The target is a dinitrogenase iron-molybdenum cofactor protein from Peptococcaceae; the sequence shown may be only one domain of it.

Target sequence: MAVSTGKRDLSGLVDDRFGRCPYFMLCDSDDVEGTAEWKDNPALASTGGAGIAAGEFLDREKVKVLITGSLGPNALRVVQASGVSAFSAPESMTVLESTRAWAKGSLSPITVAGQAHAGER

The binder is a nanobody, a single antibody domain that grips mainly through three loops, CDR1, CDR2 and CDR3. Residues are numbered sequentially along each chain as shown, not by an antibody scheme.

Starting binder sequence: QVQLVESGGGLVQAGGSLRLSCAASGYTSNIYFMGWYRQAPGKERELVAGIHLGDGFTYYADSVKGRFTISRDNAKNTVYLQMNSLKPEDTAVYYCAARDAQSPEFHYWGQGTQVTVSS

In silico complex, binder last:
């Protein structure tokens, strides 16, 4: 599981920017607090296609579930092609809250880029 | 349209076991989450167990962890709740629920099945 975030802490908020968020929190969904790791988003060093680069990173890390504020069209294509299930969480949620909402089935899946726009603002 | 039909409720002594079944029918291809909720008289409805149909992740409320097991058959249209070591506090109406990617704000609900645990 990966969550887009701006802070290296479970109390950090979900970040809306999948390709431009500072960090991803990676964990096993069965034990979020016990397995949480923070990774720098390698796509920030990308000169273009940040959403694609971030999606390729999650594929290399063998992520199955993504929680983010939104996804752009190119990022959505890469995430879908990698078999990653993407879910939208509001930027008002902490990373920890978003993982708990996901576990209860409360987060909406991102199946089209237009769904992400509803949560962007 | 999705229709959910629960079965397997009844009366059981404390420490006993029951297995609930929920058969889903209709347009089920976009269902991403199925779960069991319960409501006792005068209490709020609570999610007891859920299953993600994409990756198979299972959720359990703390009150039922280690006693209840949610599972699904290979056909993906039926979910089960195995309830072991039942306690009088598990007495409730149990509802099957499903969430659809096209209408994620709404649950589809079954009609409920009564579970009564006597001491």
């Amino acid at each position: 599981m990966a969550v887009s975030t701006g802070k290296r802490d479970l109390s950090g908020l979900v970040d809306d920017r999948f390709g431009r968020c500072p960090y991803f929190m990676l964990c096993d969904s069965d034990d979020v607090e016990g397995t949480a790791e923070w990774k720098d988003n390698p796509a920030l060093a990308s000169t273009g296609g940040a959403g694609i680069a971030a999606g390729e990173f999650l594929d290399r890390e063998k992520v199955k579930v993504l929680i983010t504020g939104s996804l752009g069209p190119n990022a959505l294509r890469v995430v879908q092609a990698s078999g990653v299930s993407a879910f939208s969480a509001p930027e008002s949620m902490t990373v920890l809250e978003s993982t708990r909402a996901w576990a209860k089935g409360s987060l909406s899946p991102i199946t089209v880029a237009g769904q992400a726009h509803a949560g962007e603002r | 349209q999705v229709q959910l039909v629960e079965s397997g409720g009844g009366l059981v002594q404390a420490g006993g076991s029951l297995r609930l079944s929920c058969a889903a029918s209709g347009y089920t291809s976009n269902i991403y989450f199925m779960g069991w909720y319960r409501q006792a008289p005068g209490k709020e409805r609570e999610l007891v167990a859920g299953i993600h149909l994409g990756d198979g992740f299972t959720y359990y409320a703390d009150s039922v962890k280690g006693r209840f097991t949610i599972s699904r058959d290979n056909a993906k249209n039926t979910v089960y709740l195995q309830m072991n070591s039942l306690k009088p506090e598990d007495t409730a109406v149990y509802y099957c629920a499903a969430r659809d990617a096209q209408s994620p704000e709404f649950h589809y609900w079954g009609q409920g099945t009564q579970v009564t645990v006597s001491s």

The site on the target centres on one stretch, Trp102 to Pro109, with Ser29, Asp30, Val65 and Phe87 beside it. It mixes aromatic and greasy surface (Phe87, Trp102, Pro109) with a positive charge (Lys104) and exposed backbone around Gly105. In the starting model, the binder's CDR1 lays Tyr32 against the target's Phe87 and Pro109, and Phe33 against Lys104 and Gly105. From CDR2, His52, Phe57 and Tyr59 cover the Trp102 to Lys104 region. From CDR3, Arg99 reaches Gly105 and Pro104 meets Ser108. Framework residue Leu47 also touches Lys104.

Nothing here has been measured at the bench: the structures and the binding outcomes are all computed predictions. Each trial alters the parent, meaning the best design so far, and a substitution is kept only if predicted binding improves.

Trial 1. Is Tyr32→Thr + His52→Phe, one change in CDR1 and one in CDR2, something I'd regret ordering, binding-wise?
Result: Probably; predicted binding gets much worse, and the parent stays as it is. In the parent, Tyr32 rests on the target's Phe87 and Pro109, while the His52 side chain hydrogen-bonds to the backbone of Trp102 and lies against that residue. With the pair in place, the model finds no dependable placement. A likely reason is that Thr lacks an aromatic ring and Phe cannot hydrogen-bond through its side chain, but the two effects are not separated.

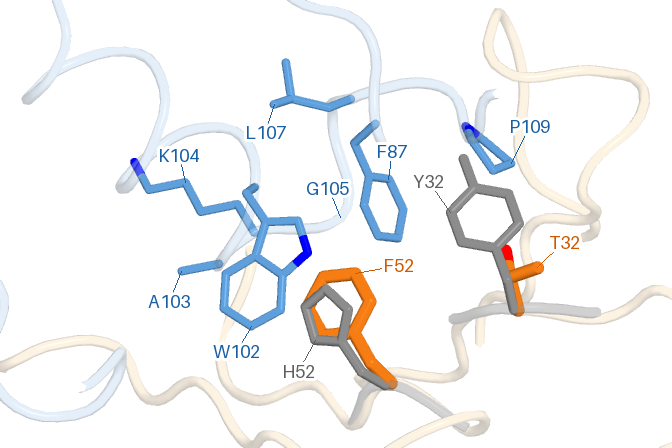
Close-up of Tyr32→Thr and His52→Phe laid onto the parent's pose, with the old side chains gray, the new ones orange and target residues, including Phe87, Trp102 and Pro109, blue. The close-ups each come from a single predicted structure, whose polar contacts are dashed; the description keeps to bonds found in a majority of the models.

Trial 2. If we introduced Tyr59→Glu, at the end of CDR2, should we expect the binder to improve?
Result: No, expect a steep decline in predicted binding; the parent is unchanged. Tyr59 sits against the target's Ala103 and Lys104. An acid near a lysine can look attractive on paper, yet the model loses its grip on the complex. Perhaps the broad aromatic surface matters more here than an added negative charge. This is a single substitution, so the predicted loss belongs to it alone.

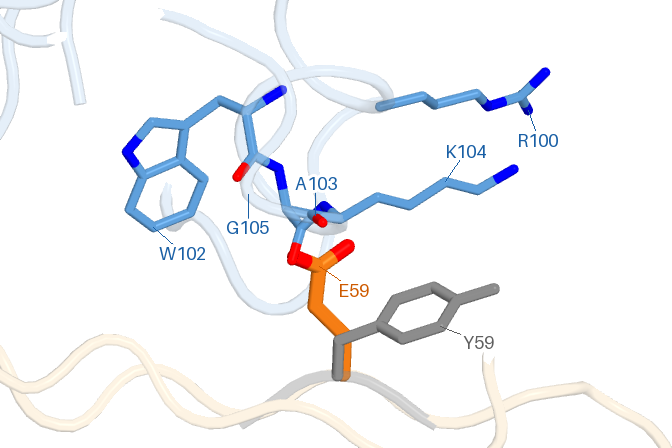
Close-up of Tyr59→Glu laid onto the parent's pose, near the target's Ala103 and Lys104.

Trial 3. Evaluate the effect of Phe33→His, in CDR1, on the affinity of the binder for the target. Does it rise, fall or hold?
Result: Predicted affinity decreases sharply, so Phe33 remains in the parent. Phe33 covers the target's Lys104 and Gly105, and with His there the modelled complex no longer settles. His is also a ring, but a smaller and more polar one, which may cover this patch less well.

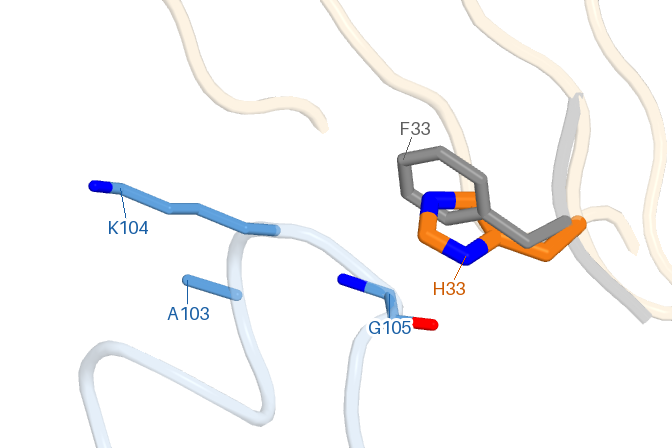
Close-up of Phe33→His laid onto the parent's pose, beside the target's Ala103, Lys104 and Gly105.

Trial 4. Does Phe33→Tyr + Gly54→Ser, in CDR1 and CDR2, make this binder a weaker binder of the target?
Result: Yes, much weaker by prediction, and neither substitution is kept. Tyr retains the ring of Phe33, which lies over the target's Lys104 and Gly105, and adds a hydroxyl. Gly54 has no steady contact with the target. The lost contacts therefore don't say which member of the pair is to blame, and Tyr33 on its own remains untested.

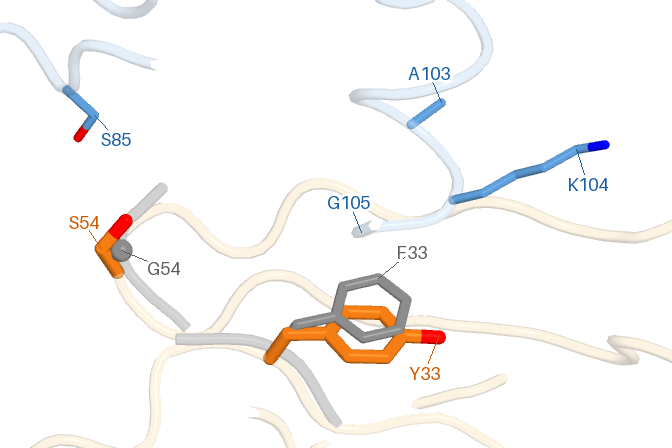
Close-up of Phe33→Tyr and Gly54→Ser laid onto the parent's pose, with the target's Ala103, Lys104 and Gly105 among the residues drawn.

Trial 5. Is Phe33→Thr + Phe57→Met, in CDR1 and CDR2, something I'd regret ordering, binding-wise?
Result: Probably; predicted binding falls a long way and the parent stands. Phe33 covers the target's Lys104 and Gly105, while Phe57 touches Ser29, Asp30, Trp102 and Ala103. Both substitutions remove an aromatic ring, and the model gives no trustworthy pose afterwards. Losing that surface is a plausible cause, though the pair cannot show how much each position contributes.

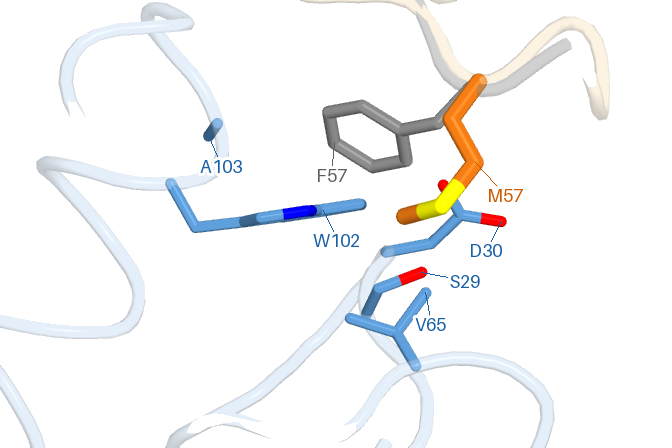
Close-up of Phe57→Met laid onto the parent's pose, near the target's Ser29, Asp30, Trp102 and Ala103.

Trial 6. If we introduced Asp55→Asn + Tyr59→Phe, both in CDR2, should we expect the binder to improve?
Result: No, expect a large drop in predicted binding; the parent keeps Asp55 and Tyr59. Asp55 makes only glancing contact with the target's Val65 and Trp102, whereas Tyr59 lies firmly on Ala103 and Lys104. Phe differs from Tyr only by the missing hydroxyl, so that group may matter, but Asn55 could equally be responsible. The contacts don't decide between them.

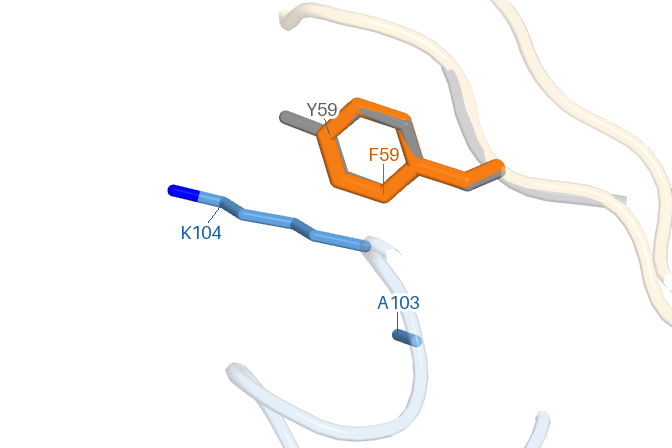
Close-up of Tyr59→Phe laid onto the parent's pose, beside the target's Ala103 and Lys104.

Trial 7. Evaluate the effect of Phe33→Ile + Ala101→Arg, in CDR1 and CDR3, on the affinity of the binder for the target. Which way does it move?
Result: Predicted affinity decreases heavily, and the parent is retained. Phe33 covers the target's Lys104 and Gly105; Ala101 only grazes Pro109. Ile is greasy but not aromatic, and Arg puts a long, charged chain where a tiny one was. Either could upset the fit, and the paired result cannot tell them apart.

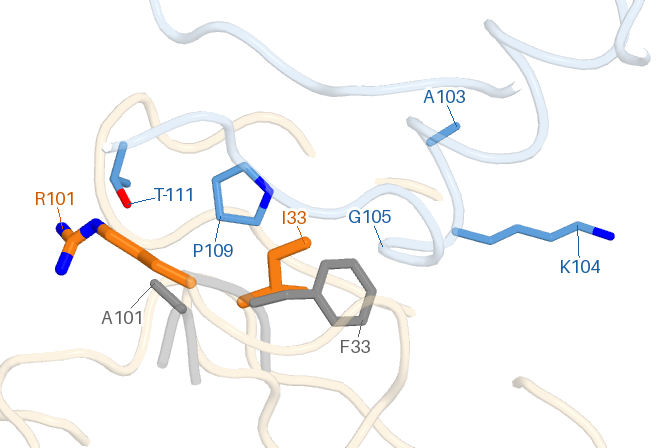
Close-up of Phe33→Ile and Ala101→Arg laid onto the parent's pose, with the target's Lys104, Gly105, Pro109 and Thr111 among the residues drawn.

Trial 8. Does Ala101→Val + His107→Thr, both in CDR3, make this binder a weaker binder of the target?
Result: No, a stronger one by prediction, and both substitutions carry forward into a new parent. Ala101 merely grazes the target's Pro109; Val101 sits properly against Pro109 and Thr111. Position 107 has no steady contact before or after. The larger greasy side chain at 101 is thus the likelier source of the gain, although Thr107 has not been tested apart from it.

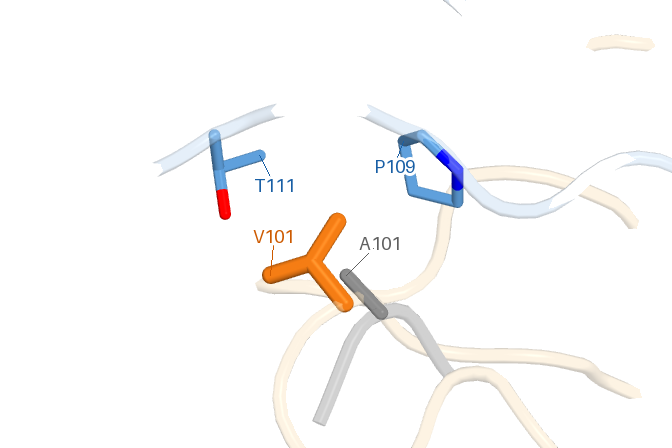
Close-up of Ala101→Val beside the target's Pro109 and Thr111.

Trial 9. Is Gly54→Pro, in CDR2, something I'd regret ordering, binding-wise?
Result: Probably; predicted binding gets far worse, and Gly54 stays. This residue makes no steady contact with the target, so lost contacts at 54 cannot explain the result. Gly is the most flexible residue and Pro the most rigid, so the substitution may disturb the shape of the loop that carries the neighbouring contact residues.

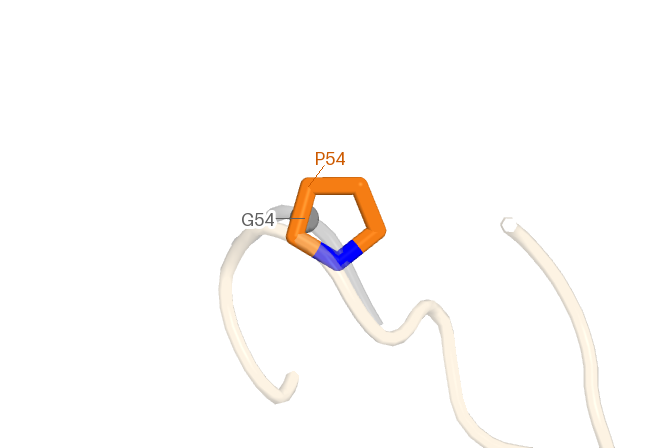
Close-up of Gly54→Pro laid onto the parent's pose, where no target residue is close enough to be drawn.

Trial 10. If we introduced Phe33→Gln, in CDR1, should we expect the binder to improve?
Result: No, expect a severe predicted decline; the parent is unchanged. Phe33 again starts out against the target's Lys104 and Gly105, and with Gln the model has no reliable placement. Gln is polar and has no ring, so it probably cannot replace the aromatic cover. As a single substitution, it gives clean evidence about position 33.

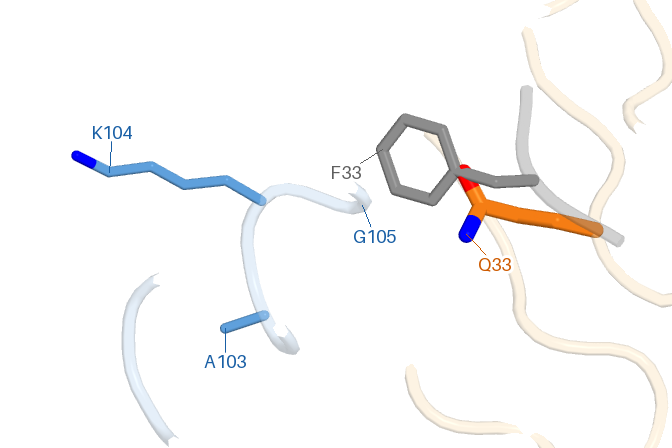
Close-up of Phe33→Gln near the target's Ala103, Lys104 and Gly105.

Trial 11. Evaluate the effect of Phe33→Trp + Pro104→Thr, in CDR1 and CDR3, on the affinity of the binder for the target. Is there a gain, a loss or neither?
Result: Predicted affinity decreases greatly, and the parent holds. Phe33 lies on the target's Lys104 and Gly105, while Pro104 touches Ser108 and hydrogen-bonds to it through its own backbone. Trp is aromatic but bulkier than Phe, and Thr gives up the rigid ring of Pro. Too much size at 33 or a changed backbone at 104 might be at fault; the pair leaves this open.

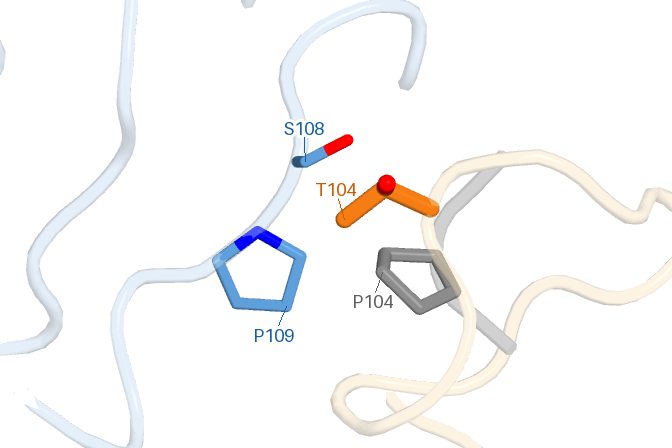
Close-up of Pro104→Thr laid onto the parent's pose, beside the target's Ser108 and Pro109.

Trial 12. Does Arg99→Lys, in CDR3, make this binder a weaker binder of the target?
Result: No, a stronger one by prediction, and Lys99 joins the parent. The Arg99 side chain hydrogen-bonds to the backbone of the target's Gly105, and Lys99 does the same. Both are positively charged, so the substitution is conservative. Since the listed contact is the same before and after, the contacts don't explain where the improvement comes from.

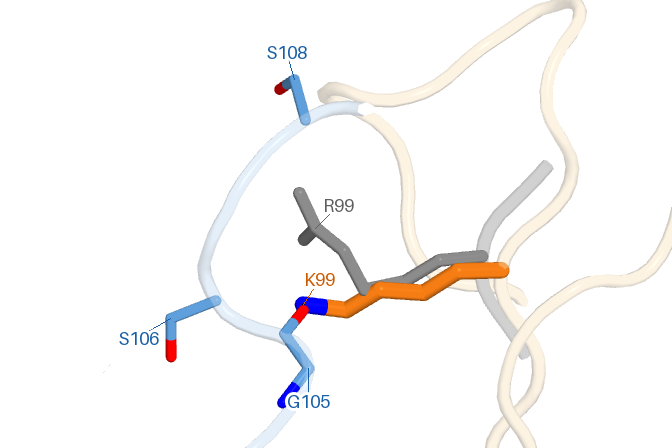
Close-up of Arg99→Lys near the target's Gly105, Ser106 and Ser108.

Trial 13. Is Tyr32→His + Pro104→Asn, in CDR1 and CDR3, something I'd regret ordering, binding-wise?
Result: Probably; predicted binding worsens dramatically, and neither substitution enters the parent. Tyr32 rests on the target's Phe87 and Pro109, and Pro104 on Ser108 and Pro109. Both replacements are more polar, which may suit this fairly greasy corner poorly. How the loss divides between the two is unknown.

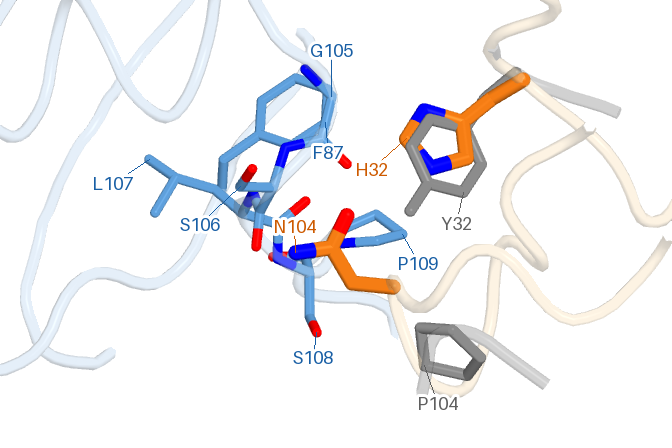
Close-up of Tyr32→His and Pro104→Asn laid onto the parent's pose, with the target's Phe87, Ser108 and Pro109 among the residues drawn.

Trial 14. If we introduced Tyr32→Leu + His52→Tyr, in CDR1 and CDR2, should we expect the binder to improve?
Result: No, expect a marked decline in predicted binding, with the parent left alone. Leu32 is greasy but has no ring to set against the target's Phe87 and Pro109. Tyr52 is larger than the His that hydrogen-bonds to the backbone of Trp102. Either change could cost the fit, and no variant isolates them.

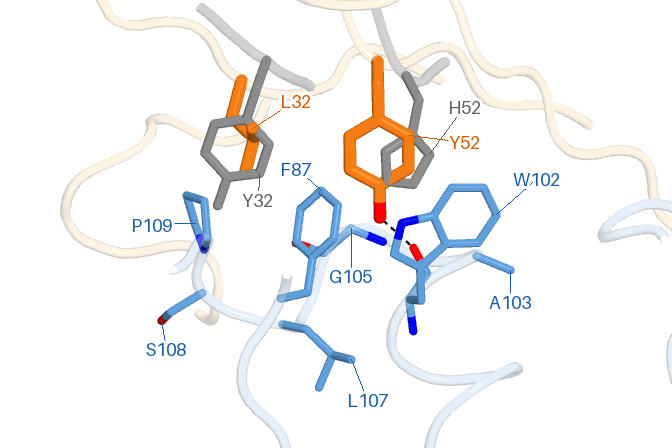
Close-up of Tyr32→Leu and His52→Tyr, with the target's Phe87, Trp102 and Pro109 among the residues drawn.

Trial 15. Evaluate the effect of Phe33→Tyr + Asp55→Val, in CDR1 and CDR2, on the affinity of the binder for the target. Up, down or level?
Result: Predicted affinity increases, and both substitutions carry forward. Tyr33 keeps the contact with the target's Lys104 and Gly105 and adds a side-chain hydrogen bond to the backbone of Ala103. Val55 sits firmly against Val65 and Trp102, where Asp55 only brushed them. Binder residue His52 also gains contact with Phe87. Swapping a charge for a greasy side chain beside greasy neighbours probably helps, as may the new hydrogen bond, but the shares are not separated.

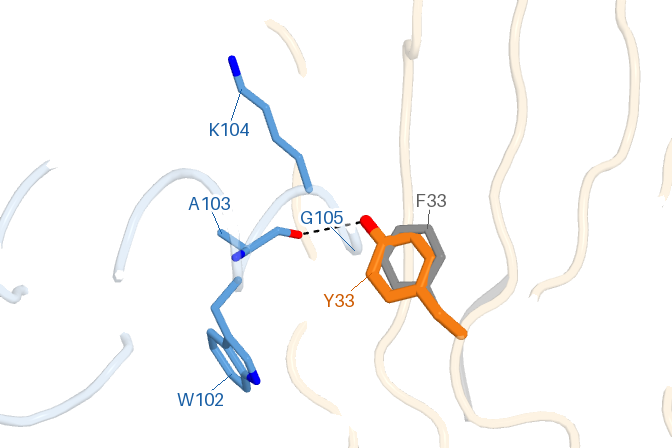
Close-up of Phe33→Tyr beside the target's Trp102, Ala103, Lys104 and Gly105.

Trial 16. Does Tyr33→Asp + Val55→Leu, in CDR1 and CDR2, make this binder a weaker binder of the target?
Result: Yes, far weaker by prediction, and the parent keeps Tyr33 and Val55. Tyr33 covers the target's Lys104 and Gly105 and hydrogen-bonds to the backbone of Ala103; Val55 lies on Val65 and Trp102. Asp removes the ring altogether, which is the more drastic change, while Leu is only slightly larger than Val. Suspicion falls on Asp33, without proof.

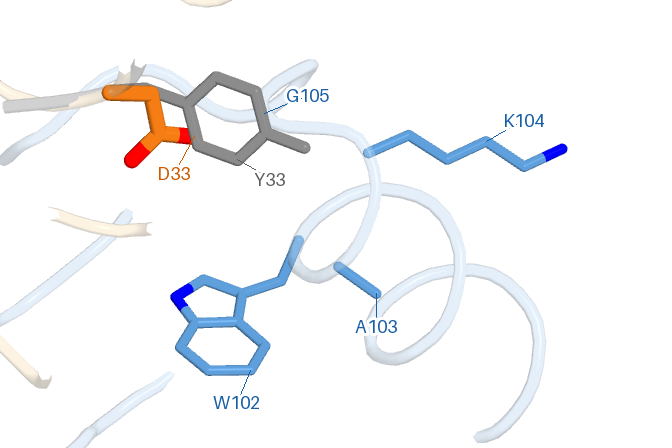
Close-up of Tyr33→Asp laid onto the parent's pose, near the target's Trp102, Ala103, Lys104 and Gly105.

Trial 17. Is Tyr33→His + Tyr59→Lys, in CDR1 and CDR2, something I'd regret ordering, binding-wise?
Result: Probably; predicted binding collapses, and the parent survives intact. Tyr33 and Tyr59 both lie against the target's Lys104, with Tyr33 also reaching Ala103 and Gly105 and Tyr59 also touching Ala103. Lys59 would bring a positive charge towards a positive charge, which is likely unfavourable, and His33 offers a smaller ring. The pair does not reveal which costs more.

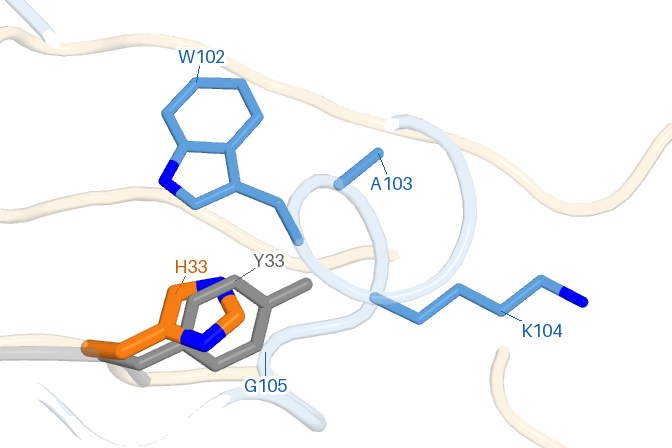
Close-up of Tyr33→His laid onto the parent's pose, beside the target's Trp102, Ala103, Lys104 and Gly105.

The best design overall is therefore the parent that emerges from trial 15. It carries Phe33→Tyr, Asp55→Val, Arg99→Lys, Ala101→Val and His107→Thr, and its predicted binding is far better than that of the starting design.

Final binder sequence: QVQLVESGGGLVQAGGSLRLSCAASGYTSNIYYMGWYRQAPGKERELVAGIHLGVGFTYYADSVKGRFTISRDNAKNTVYLQMNSLKPEDTAVYYCAAKDVQSPEFTYWGQGTQVTVSS

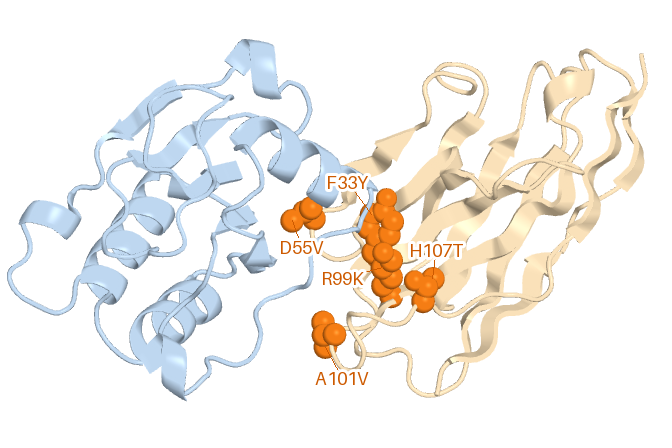
The whole final complex, with the target pale blue, the binder pale orange and the side chains that differ from the start shown as orange spheres.

What does this target want from a binder? The predictions favor an aromatic residue at position 33, over the target's Lys104 and Gly105. Tyr is the best seen, and its hydroxyl can also reach the backbone of Ala103. His and Gln each fail there alone; Thr, Ile, Trp and Asp fail only in pairs, and Tyr itself fails once, beside Ser54, so its partners matter.

Keeping Tyr59 against Ala103 and Lys104 is also favored: Glu fails alone, Phe and Lys in company. Tyr32, His52, Phe57 and Pro104 are best left as they are, though every test of them is paired and the evidence is softer. Gly54 touches nothing steadily, yet Pro there is predicted to be very costly, so a residue without contacts is not automatically free to change.

Small greasy side chains look promising where contact is weak: Val55 against Val65 and Trp102, and Val101 against Pro109. Both arrive with partners, so their individual worth is likely rather than shown. At position 99, a positive side chain that hydrogen-bonds to the backbone of Gly105 works, with Lys predicted to be better than Arg. What the predictions advise against is stripping aromatic cover from around Lys104, or stiffening CDR2 at Gly54.